The target is a DUF1871 family protein from Acinetobacter, and the sequence shown may be only one domain of it. The binder is a nanobody, a single antibody domain that reaches its target mainly through three loops, CDR1, CDR2 and CDR3. Both chains are numbered sequentially from their first residue.

Target sequence: MTQPDPAEQFILNIRQTLNHDWNPISVGNSPELQDEYDSYIDGLLDILDDENASIDALKDYLLIIENEQMGLEPDSNKAQKVAEKLWQHFERFIA

Starting nanobody: QVQLQESGGGSVQAGGSLTLSCAASGYTDLLYTMGWFRQAPGKENEGVAAILYGSGSTTYADSVKGRFTISRDNAKDTVYLRMNSLKPEDTAIYYCASLTVRERLRGEPGYWGQGTQVTVSS

In silico complex, binder last:
């Protein structure tokens, strides 16, 4: 079995979670738009490198984007589930 | 600069226990993810356990889950690895290290200790 580079796999897992689990503007399943949420990945990495990294910090970041950048009603339940999945990717990457 | 120093290694029979310590000194307010890594003769480094200081979350390699426990003191100065039910395949040089997510993504070295030998005999 081939194993991808762990760093590449970590970033791909984040992208897939944003496209398929978060997907607040319904573009994540479009083959030509798979990079539409990529601009938010740097912010996620900054949160994960902060002393106070947490699921709640990831969730709050997603909710701020939904409300303030996209003009949407924040979906707190979905943001919680997405943040938990992002946290799992992070935990597996740092182990 | 940050300096990391491991201690507590030694020889033990299979089934035994050891506790490793990693003492941090210098500019330690840069340390918020700490981990233990190991390198057996002829093998690549592998991650063993990591702890995040803010949340206190811990994570472990599958090969050590249930047997090893990582912890820290309240001040970030010392990180411990309690190793129970040791097996000959746990024989390795154990290193403590601190690498950020971005350092790992870039392949940068981070901060590493000099290592401490753990030997588990049958």
């Amino acid at each position: 079995m081939t194993q991808p580079d762990p760093a590449e796999q970590f970033i791909l897992n984040i992208r897939q979670t944003l496209n398929h689990d978060w997907n607040p503007i319904s573009v994540g399943n479009s083959p030509e738009l798979q990079d539409e949420y990529d601009s938010y990945i740097d912010g996620l990495l900054d949160i994960l490198d902060d002393e106070n990294a947490s699921i709640d910090a990831l969730k709050d970041y997603l909710l701020i984007i939904e409300n303030e950048q996209m003009g949407l009603e924040p979906d707190s339940n979905k943001a919680q589930k997405v943040a938990e999945k992002l946290w799992q990717h992070f935990e597996r990457f740092i182990a | 600069q940050v300096q990391l120093q491991e201690s507590g290694g030694g020889s033990v029979q299979a089934g035994g226990s050891l506790t490793l310590s990693c003492a941090a000194s210098g500019y330690t307010d840069l340390l918020y993810t700490m981990g233990w890594f190991r390198q057996a003769p002829g093998k690549e480094n592998e991650g063993v356990a990591a702890i995040l200081y803010g949340s206190g979350s811990t994570t472990y390699a599958d090969s050590v889950k249930g047997r090893f426990t990582i912890s820290r003191d309240n001040a970030k100065d010392t990180v411990y690895l309690r190793m129970n039910s040791l097996k000959p395949e746990d024989t390795a040089i154990y290193y403590c290290a601190s690498l950020t997510v971005r350092e790992r993504l870039r392949g940068e070295p981070g901060y590493w200790g000099q290592g401490t030998q753990v030997t588990v005999s049958s």

The site on the target is mostly helical. It has a greasy part (A7, F10, I11, L45, W87, F90, F93, I94) and an acidic part (D42, D46, D49, D50, E51). In the starting model, CDR3 of the binder spans both, while CDR1 and CDR2 cover E51 and the I94 end.

Structures and outcomes here are computed, not measured: a change in binding means only that a structure prediction model rates the variant's interface differently. Each round applies one or more swaps to the parent sequence, the best design so far.

## Round 1: position 102

The swap is R to V at position 102, in CDR3. It ranks far worse, so the parent sequence stays. In the parent, the binder's R102 forms salt bridges with the target's D42 and D46, and its side chain also bonds to the backbone of D42. V is uncharged and can do neither, which probably explains the loss; the model finds no reliable placement for this variant.

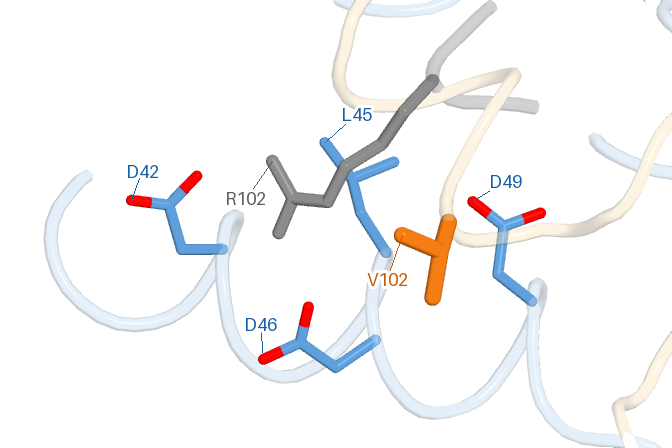
R to V at position 102, laid onto the parent's pose near the target's D42, L45, D46 and D49, with the old side chain gray, the new one orange and the target blue. Only one of the repeated predictions is pictured each time, with dashes for its possible hydrogen bonds; the text counts only contacts that most of the models share.

## Round 2: positions 32, 52, 54 and 59

Four swaps go in together: Y to D at position 32, L to F at 52, G to L at 54 and T to D at 59. The set falls far behind in the prediction, and the parent is kept. The binder's Y32 sits against the target's D49, D50 and E51, so a negative D there likely meets repulsion. With four changes at once, the blame can't be assigned.

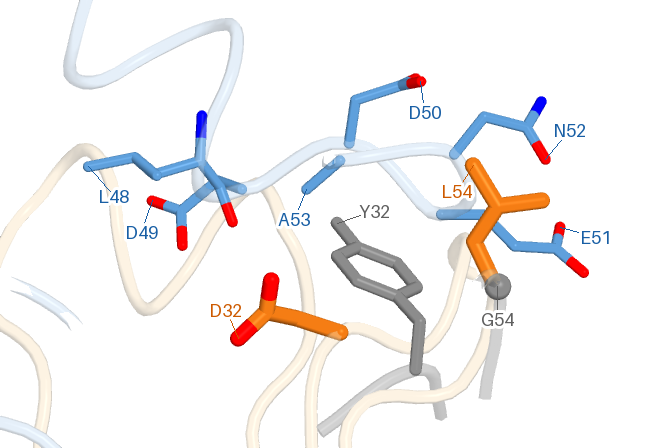
G to L at position 54 and Y to D at position 32, laid onto the parent's pose near the target's D49, D50, E51 and N52.

## Round 3: position 59

This round makes one swap, T to D at position 59 in CDR2. In silico it underperforms by a wide margin, and the parent carries on unchanged. The binder's T59 rests against the target's I94 and A95. A charged side chain gains little from such nonpolar neighbors, a plausible reason for the drop.

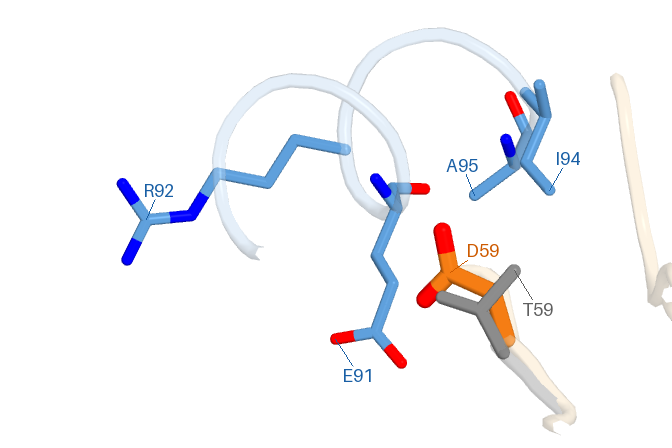
T to D at position 59, laid onto the parent's pose near the target's E91, I94 and A95.

## Round 4: positions 52, 101, 102 and 104

The swaps are L to S at position 52, V to L at 101, R to K at 102 and R to K at 104. Together they rank far worse, and none is kept. Both K swaps preserve positive charge, so lost charge can't be the explanation. One likely contributor is S52, which is small and polar where the binder's L52 had met the target's W87, F90 and I94. The set doesn't show how much each swap matters.

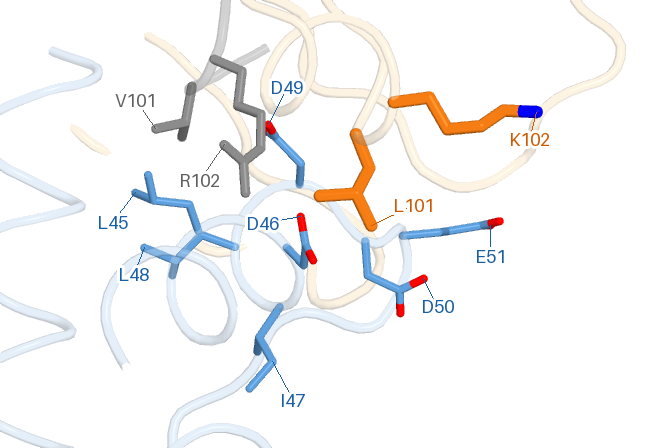
V to L at position 101 and R to K at position 102, laid onto the parent's pose near the target's L45, D46, D49 and D50.

## Round 5: position 53

Here Y becomes H at position 53, in CDR2. The variant lands far behind the parent sequence, which remains in place. The contacts don't explain such a large drop: the binder's Y53 only grazes the target's E51 to begin with.

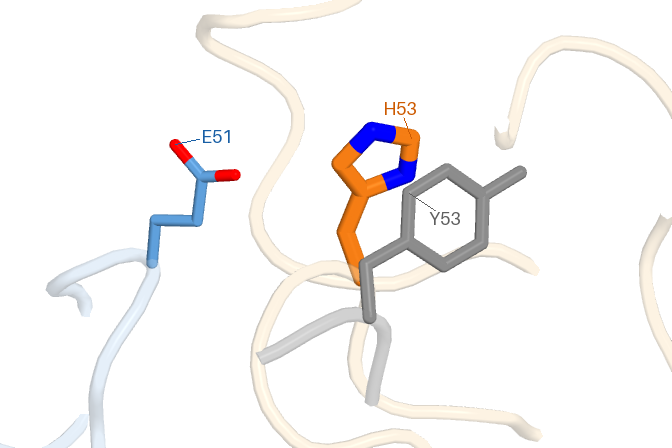
Y to H at position 53, laid onto the parent's pose beside the target's E51.

## Round 6: position 59

Position 59 returns, this time with T to K. The prediction puts it far behind, and the parent holds. D and K carry opposite charges, yet both do badly here. That suggests charge of either sign suits the spot by the target's I94 and A95 poorly.

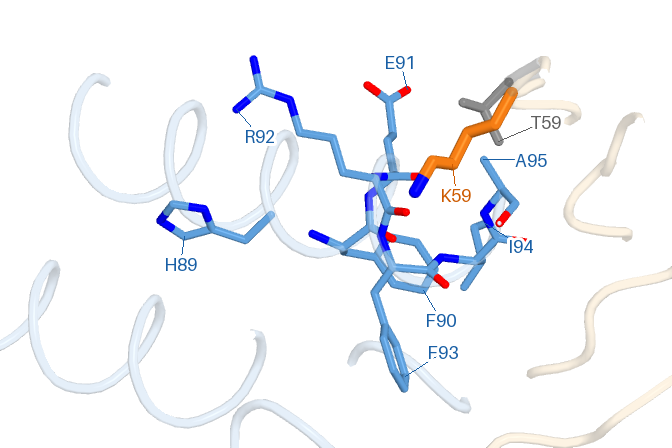
T to K at position 59, laid onto the parent's pose near the target's E91, F93, I94 and A95.

## Round 7: positions 52, 55, 102 and 105

Four swaps are combined: L to N at position 52, S to E at 55, R to Y at 102 and L to F at 105. The result ranks far worse, leaving the parent as it was. Y102 can't replace the positive charge that pairs with the target's D42 and D46, in keeping with Round 1. The other three swaps may also contribute.

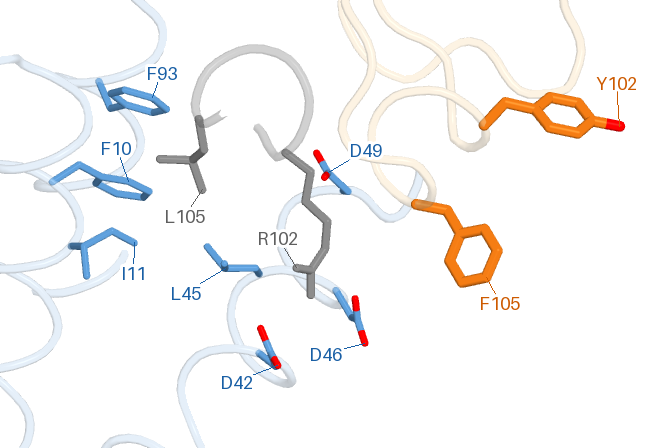
L to F at position 105 and R to Y at position 102, laid onto the parent's pose near the target's I11, D42, L45, D46 and F93.

## Round 8: position 32

The swap is Y to I at position 32, in CDR1. It comes out level with the parent sequence, which is retained. I32 still touches the target's E51 but loses D49 and D50, and the salt bridge from the binder's framework K76 to E51 disappears as well. Since the ranking hardly moves, these contacts seem to count for little in the prediction.

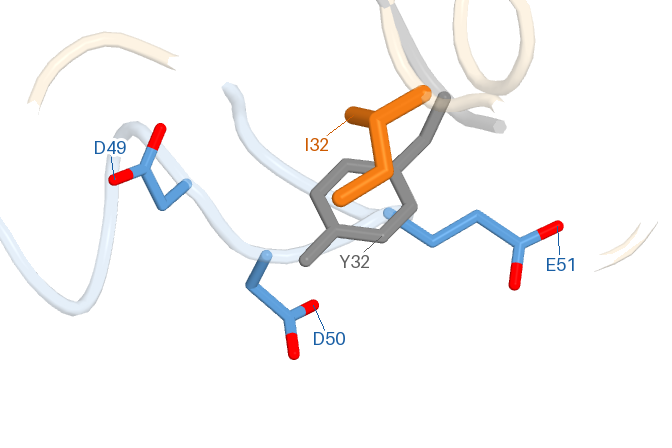
Y to I at position 32, near the target's D49, D50 and E51.

## Round 9: positions 50, 55, 57 and 102

The swaps are A to G at position 50, S to A at 55, S to Y at 57 and R to K at 102. This group ranks worse, though not as drastically as most earlier failures, and the parent stays. G50 gives up the small nonpolar side chain that met the target's I94, which may cost something. K102 keeps its charge but is again part of a losing set.

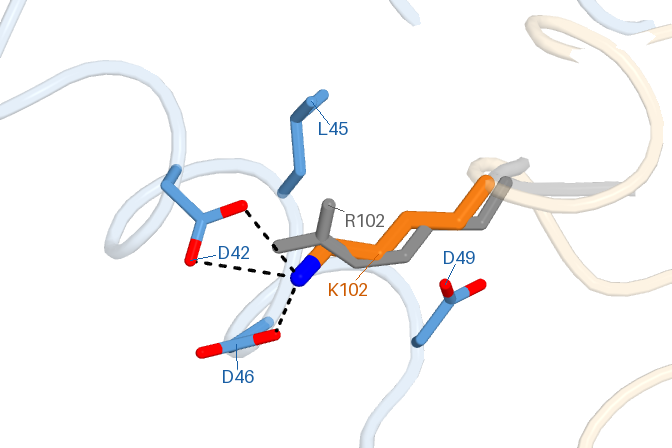
R to K at position 102, near the target's D42, L45, D46 and D49.

## Round 10: positions 30, 32, 53 and 58

Four swaps enter together: L to G at position 30, Y to T at 32, Y to W at 53 and T to A at 58. The combination comes out ahead in the prediction and becomes the new parent sequence. The contacts offer no clear reason. T32 still meets the target's D49, D50 and E51, the K76 salt bridge to E51 is lost, and the other three positions make no steady contact. The credit belongs to the set, not to any one swap.

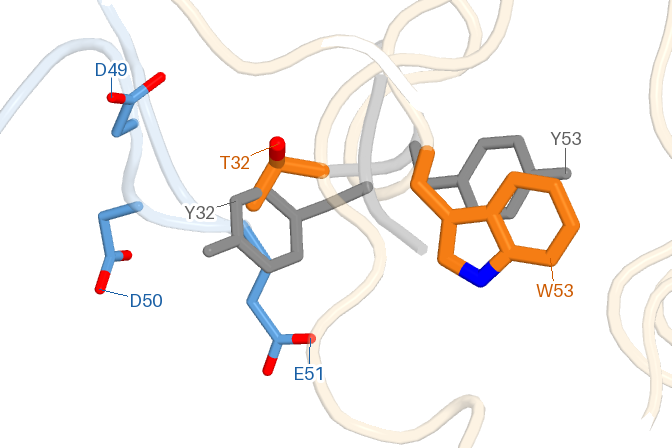
Y to T at position 32 and Y to W at position 53, near the target's D49, D50 and E51.

## Round 11: position 101

On the new parent, V becomes K at position 101, in CDR3. It ranks far worse and is dropped. The binder's V101 nestles among the target's F10, F90 and F93, where a long charged side chain is likely a poor match. Its backbone bond to D49 doesn't depend on the V side chain, so that side chain seems to matter in its own right.

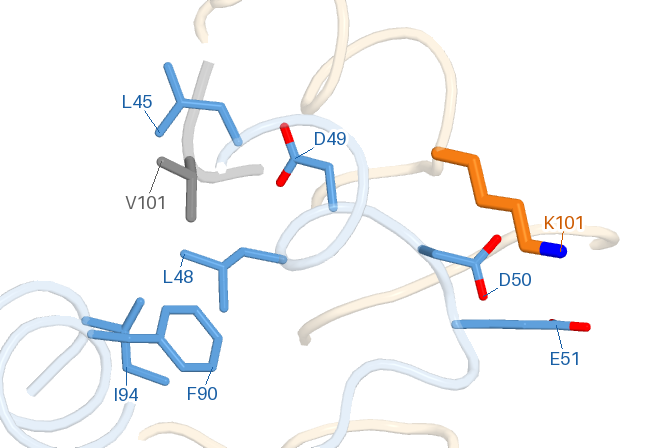
V to K at position 101, laid onto the parent's pose near the target's L45, D49, F90 and I94.

## Round 12: positions 52, 57, 100 and 105

The round combines L to M at position 52, S to T at 57, T to I at 100 and L to E at 105. In silico the set does far worse, and the parent sequence survives. The likeliest problem is E105, a negative charge placed among the target's A7, I11, L45 and F93. The milder swaps can't be judged from this result.

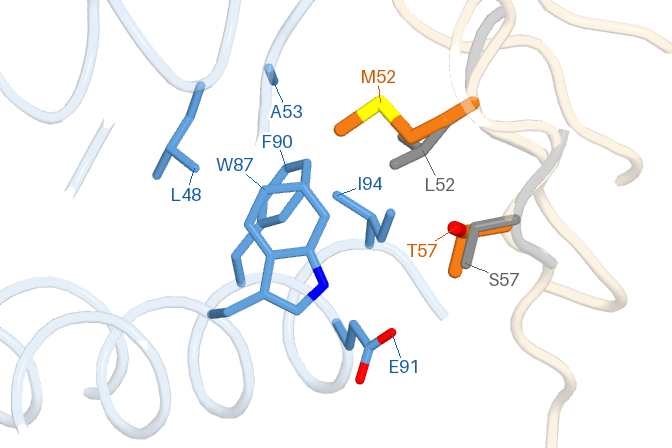
L to M at position 52 and S to T at position 57, laid onto the parent's pose near the target's W87, F90, E91 and I94.

## Round 13: positions 29, 31, 52 and 105

Now D becomes E at position 29, L becomes D at 31, L becomes Q at 52 and L becomes I at 105. The variant trails far behind, so nothing carries forward. Q52 puts a polar group against the target's W87 and F90, a plausible weakness. I105 stays greasy and similar in size, but its own effect is hidden by the other swaps.

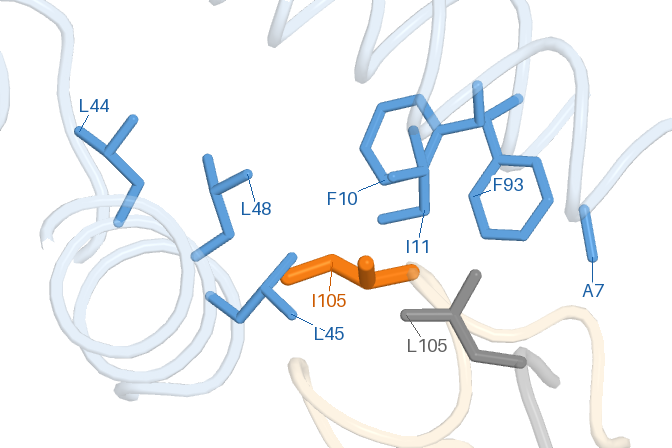
L to I at position 105, laid onto the parent's pose near the target's A7, I11, L45 and F93.

## Round 14: positions 52, 57, 102 and 105

The four swaps are L to W at position 52, S to N at 57, R to I at 102 and L to Y at 105. They rank far worse as a group, and the parent is unchanged. I102, like V102 in Round 1, lacks the charge to pair with the target's D42 and D46, which may be enough to account for the fall.

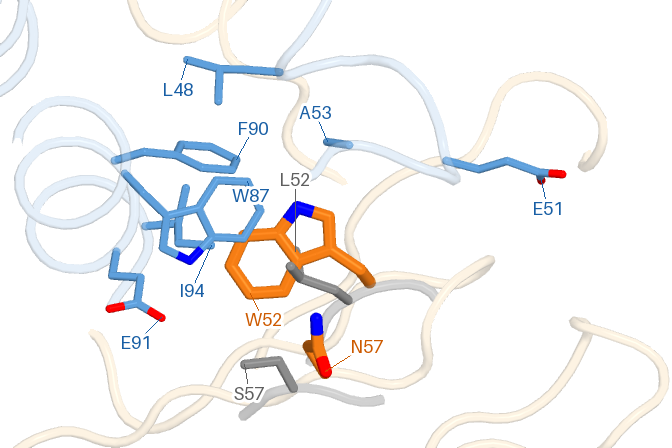
L to W at position 52 and S to N at position 57, near the target's W87, F90, E91 and I94.

## Round 15: position 54

A single swap is made, G to R at position 54 in CDR2. It outperforms the parent sequence in silico and takes its place. G54 had only brushed the target's E51, whereas R54 forms a salt bridge with E51 and a hydrogen bond to N52. Pairing a positive side chain with an acidic residue is the likely source of the gain, even though the binder's T32 loses its contact with D50.

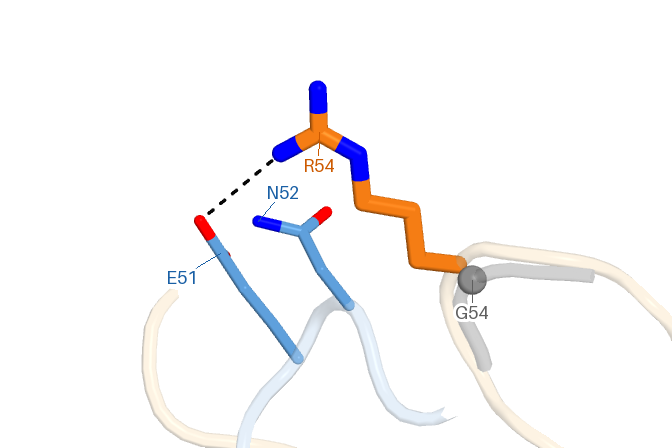
G to R at position 54, near the target's E51 and N52.

## Round 16: positions 52, 59, 104 and 105

The swaps are L to E at position 52, T to Y at 59, R to I at 104 and L to Y at 105. Together they rank far worse, and the parent sequence stands. E52 sets a negative charge against the target's W87 and F90, a probable mismatch, but the separate effects remain unknown.

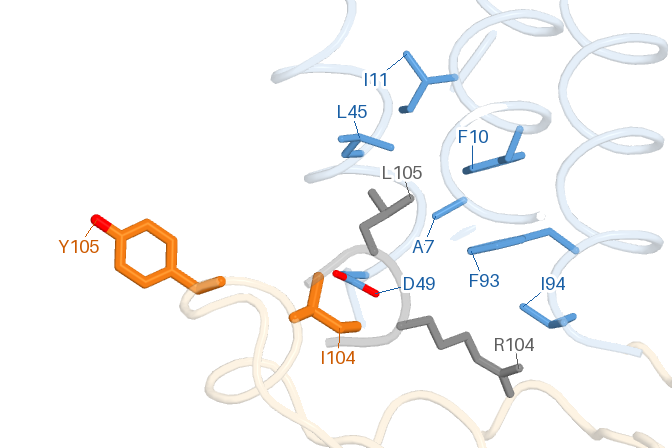
L to Y at position 105 and R to I at position 104, laid onto the parent's pose near the target's I11, L45, F93 and I94.

## The best design

The Round 15 sequence is the overall best, and it ranks far better than the starting nanobody. It carries G30, T32, W53, R54 and A58. The model is moderately confident in its interface, and whether it really binds is unknown.

Final nanobody: QVQLQESGGGSVQAGGSLTLSCAASGYTDGLTTMGWFRQAPGKENEGVAAILWRSGSATYADSVKGRFTISRDNAKDTVYLRMNSLKPEDTAIYYCASLTVRERLRGEPGYWGQGTQVTVSS

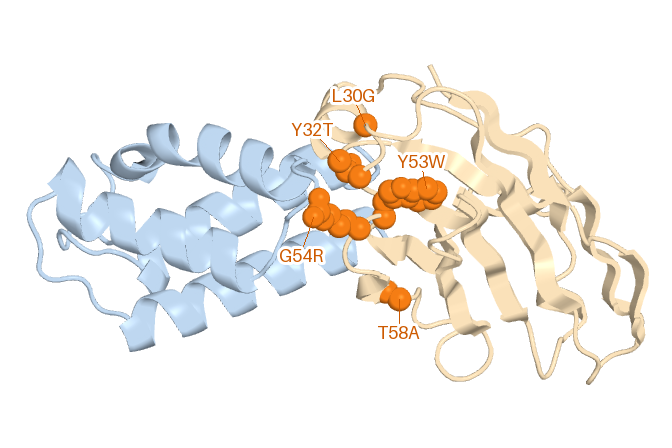
The whole final complex, with the target in pale blue, the binder in pale orange and the side chains that differ from the start as orange spheres.

## What this target wants from a binder

The predictions favor a binder that matches the greasy and acidic parts of the site separately.

For the acidic part, R suits position 102, facing the target's D42 and D46. Losing its charge was costly when tested alone, and K appeared only in losing sets. R at position 54 adds a pairing with E51, and this gain was isolated.

For the greasy part, V fits position 101, and K there did badly by itself. L is the safest choice at 52 and 105, where every replacement lost, though always alongside other swaps. At 59, small, uncharged T is favored, since D and K each failed alone.

Position 32 looks tolerant: I changed little, and T sits in the best design. At 53, H did badly alone, while W was accepted as part of a winning set, for reasons the contacts don't show.

The things to avoid are charges against the greasy surface and the loss of positive charge opposite D42 and D46.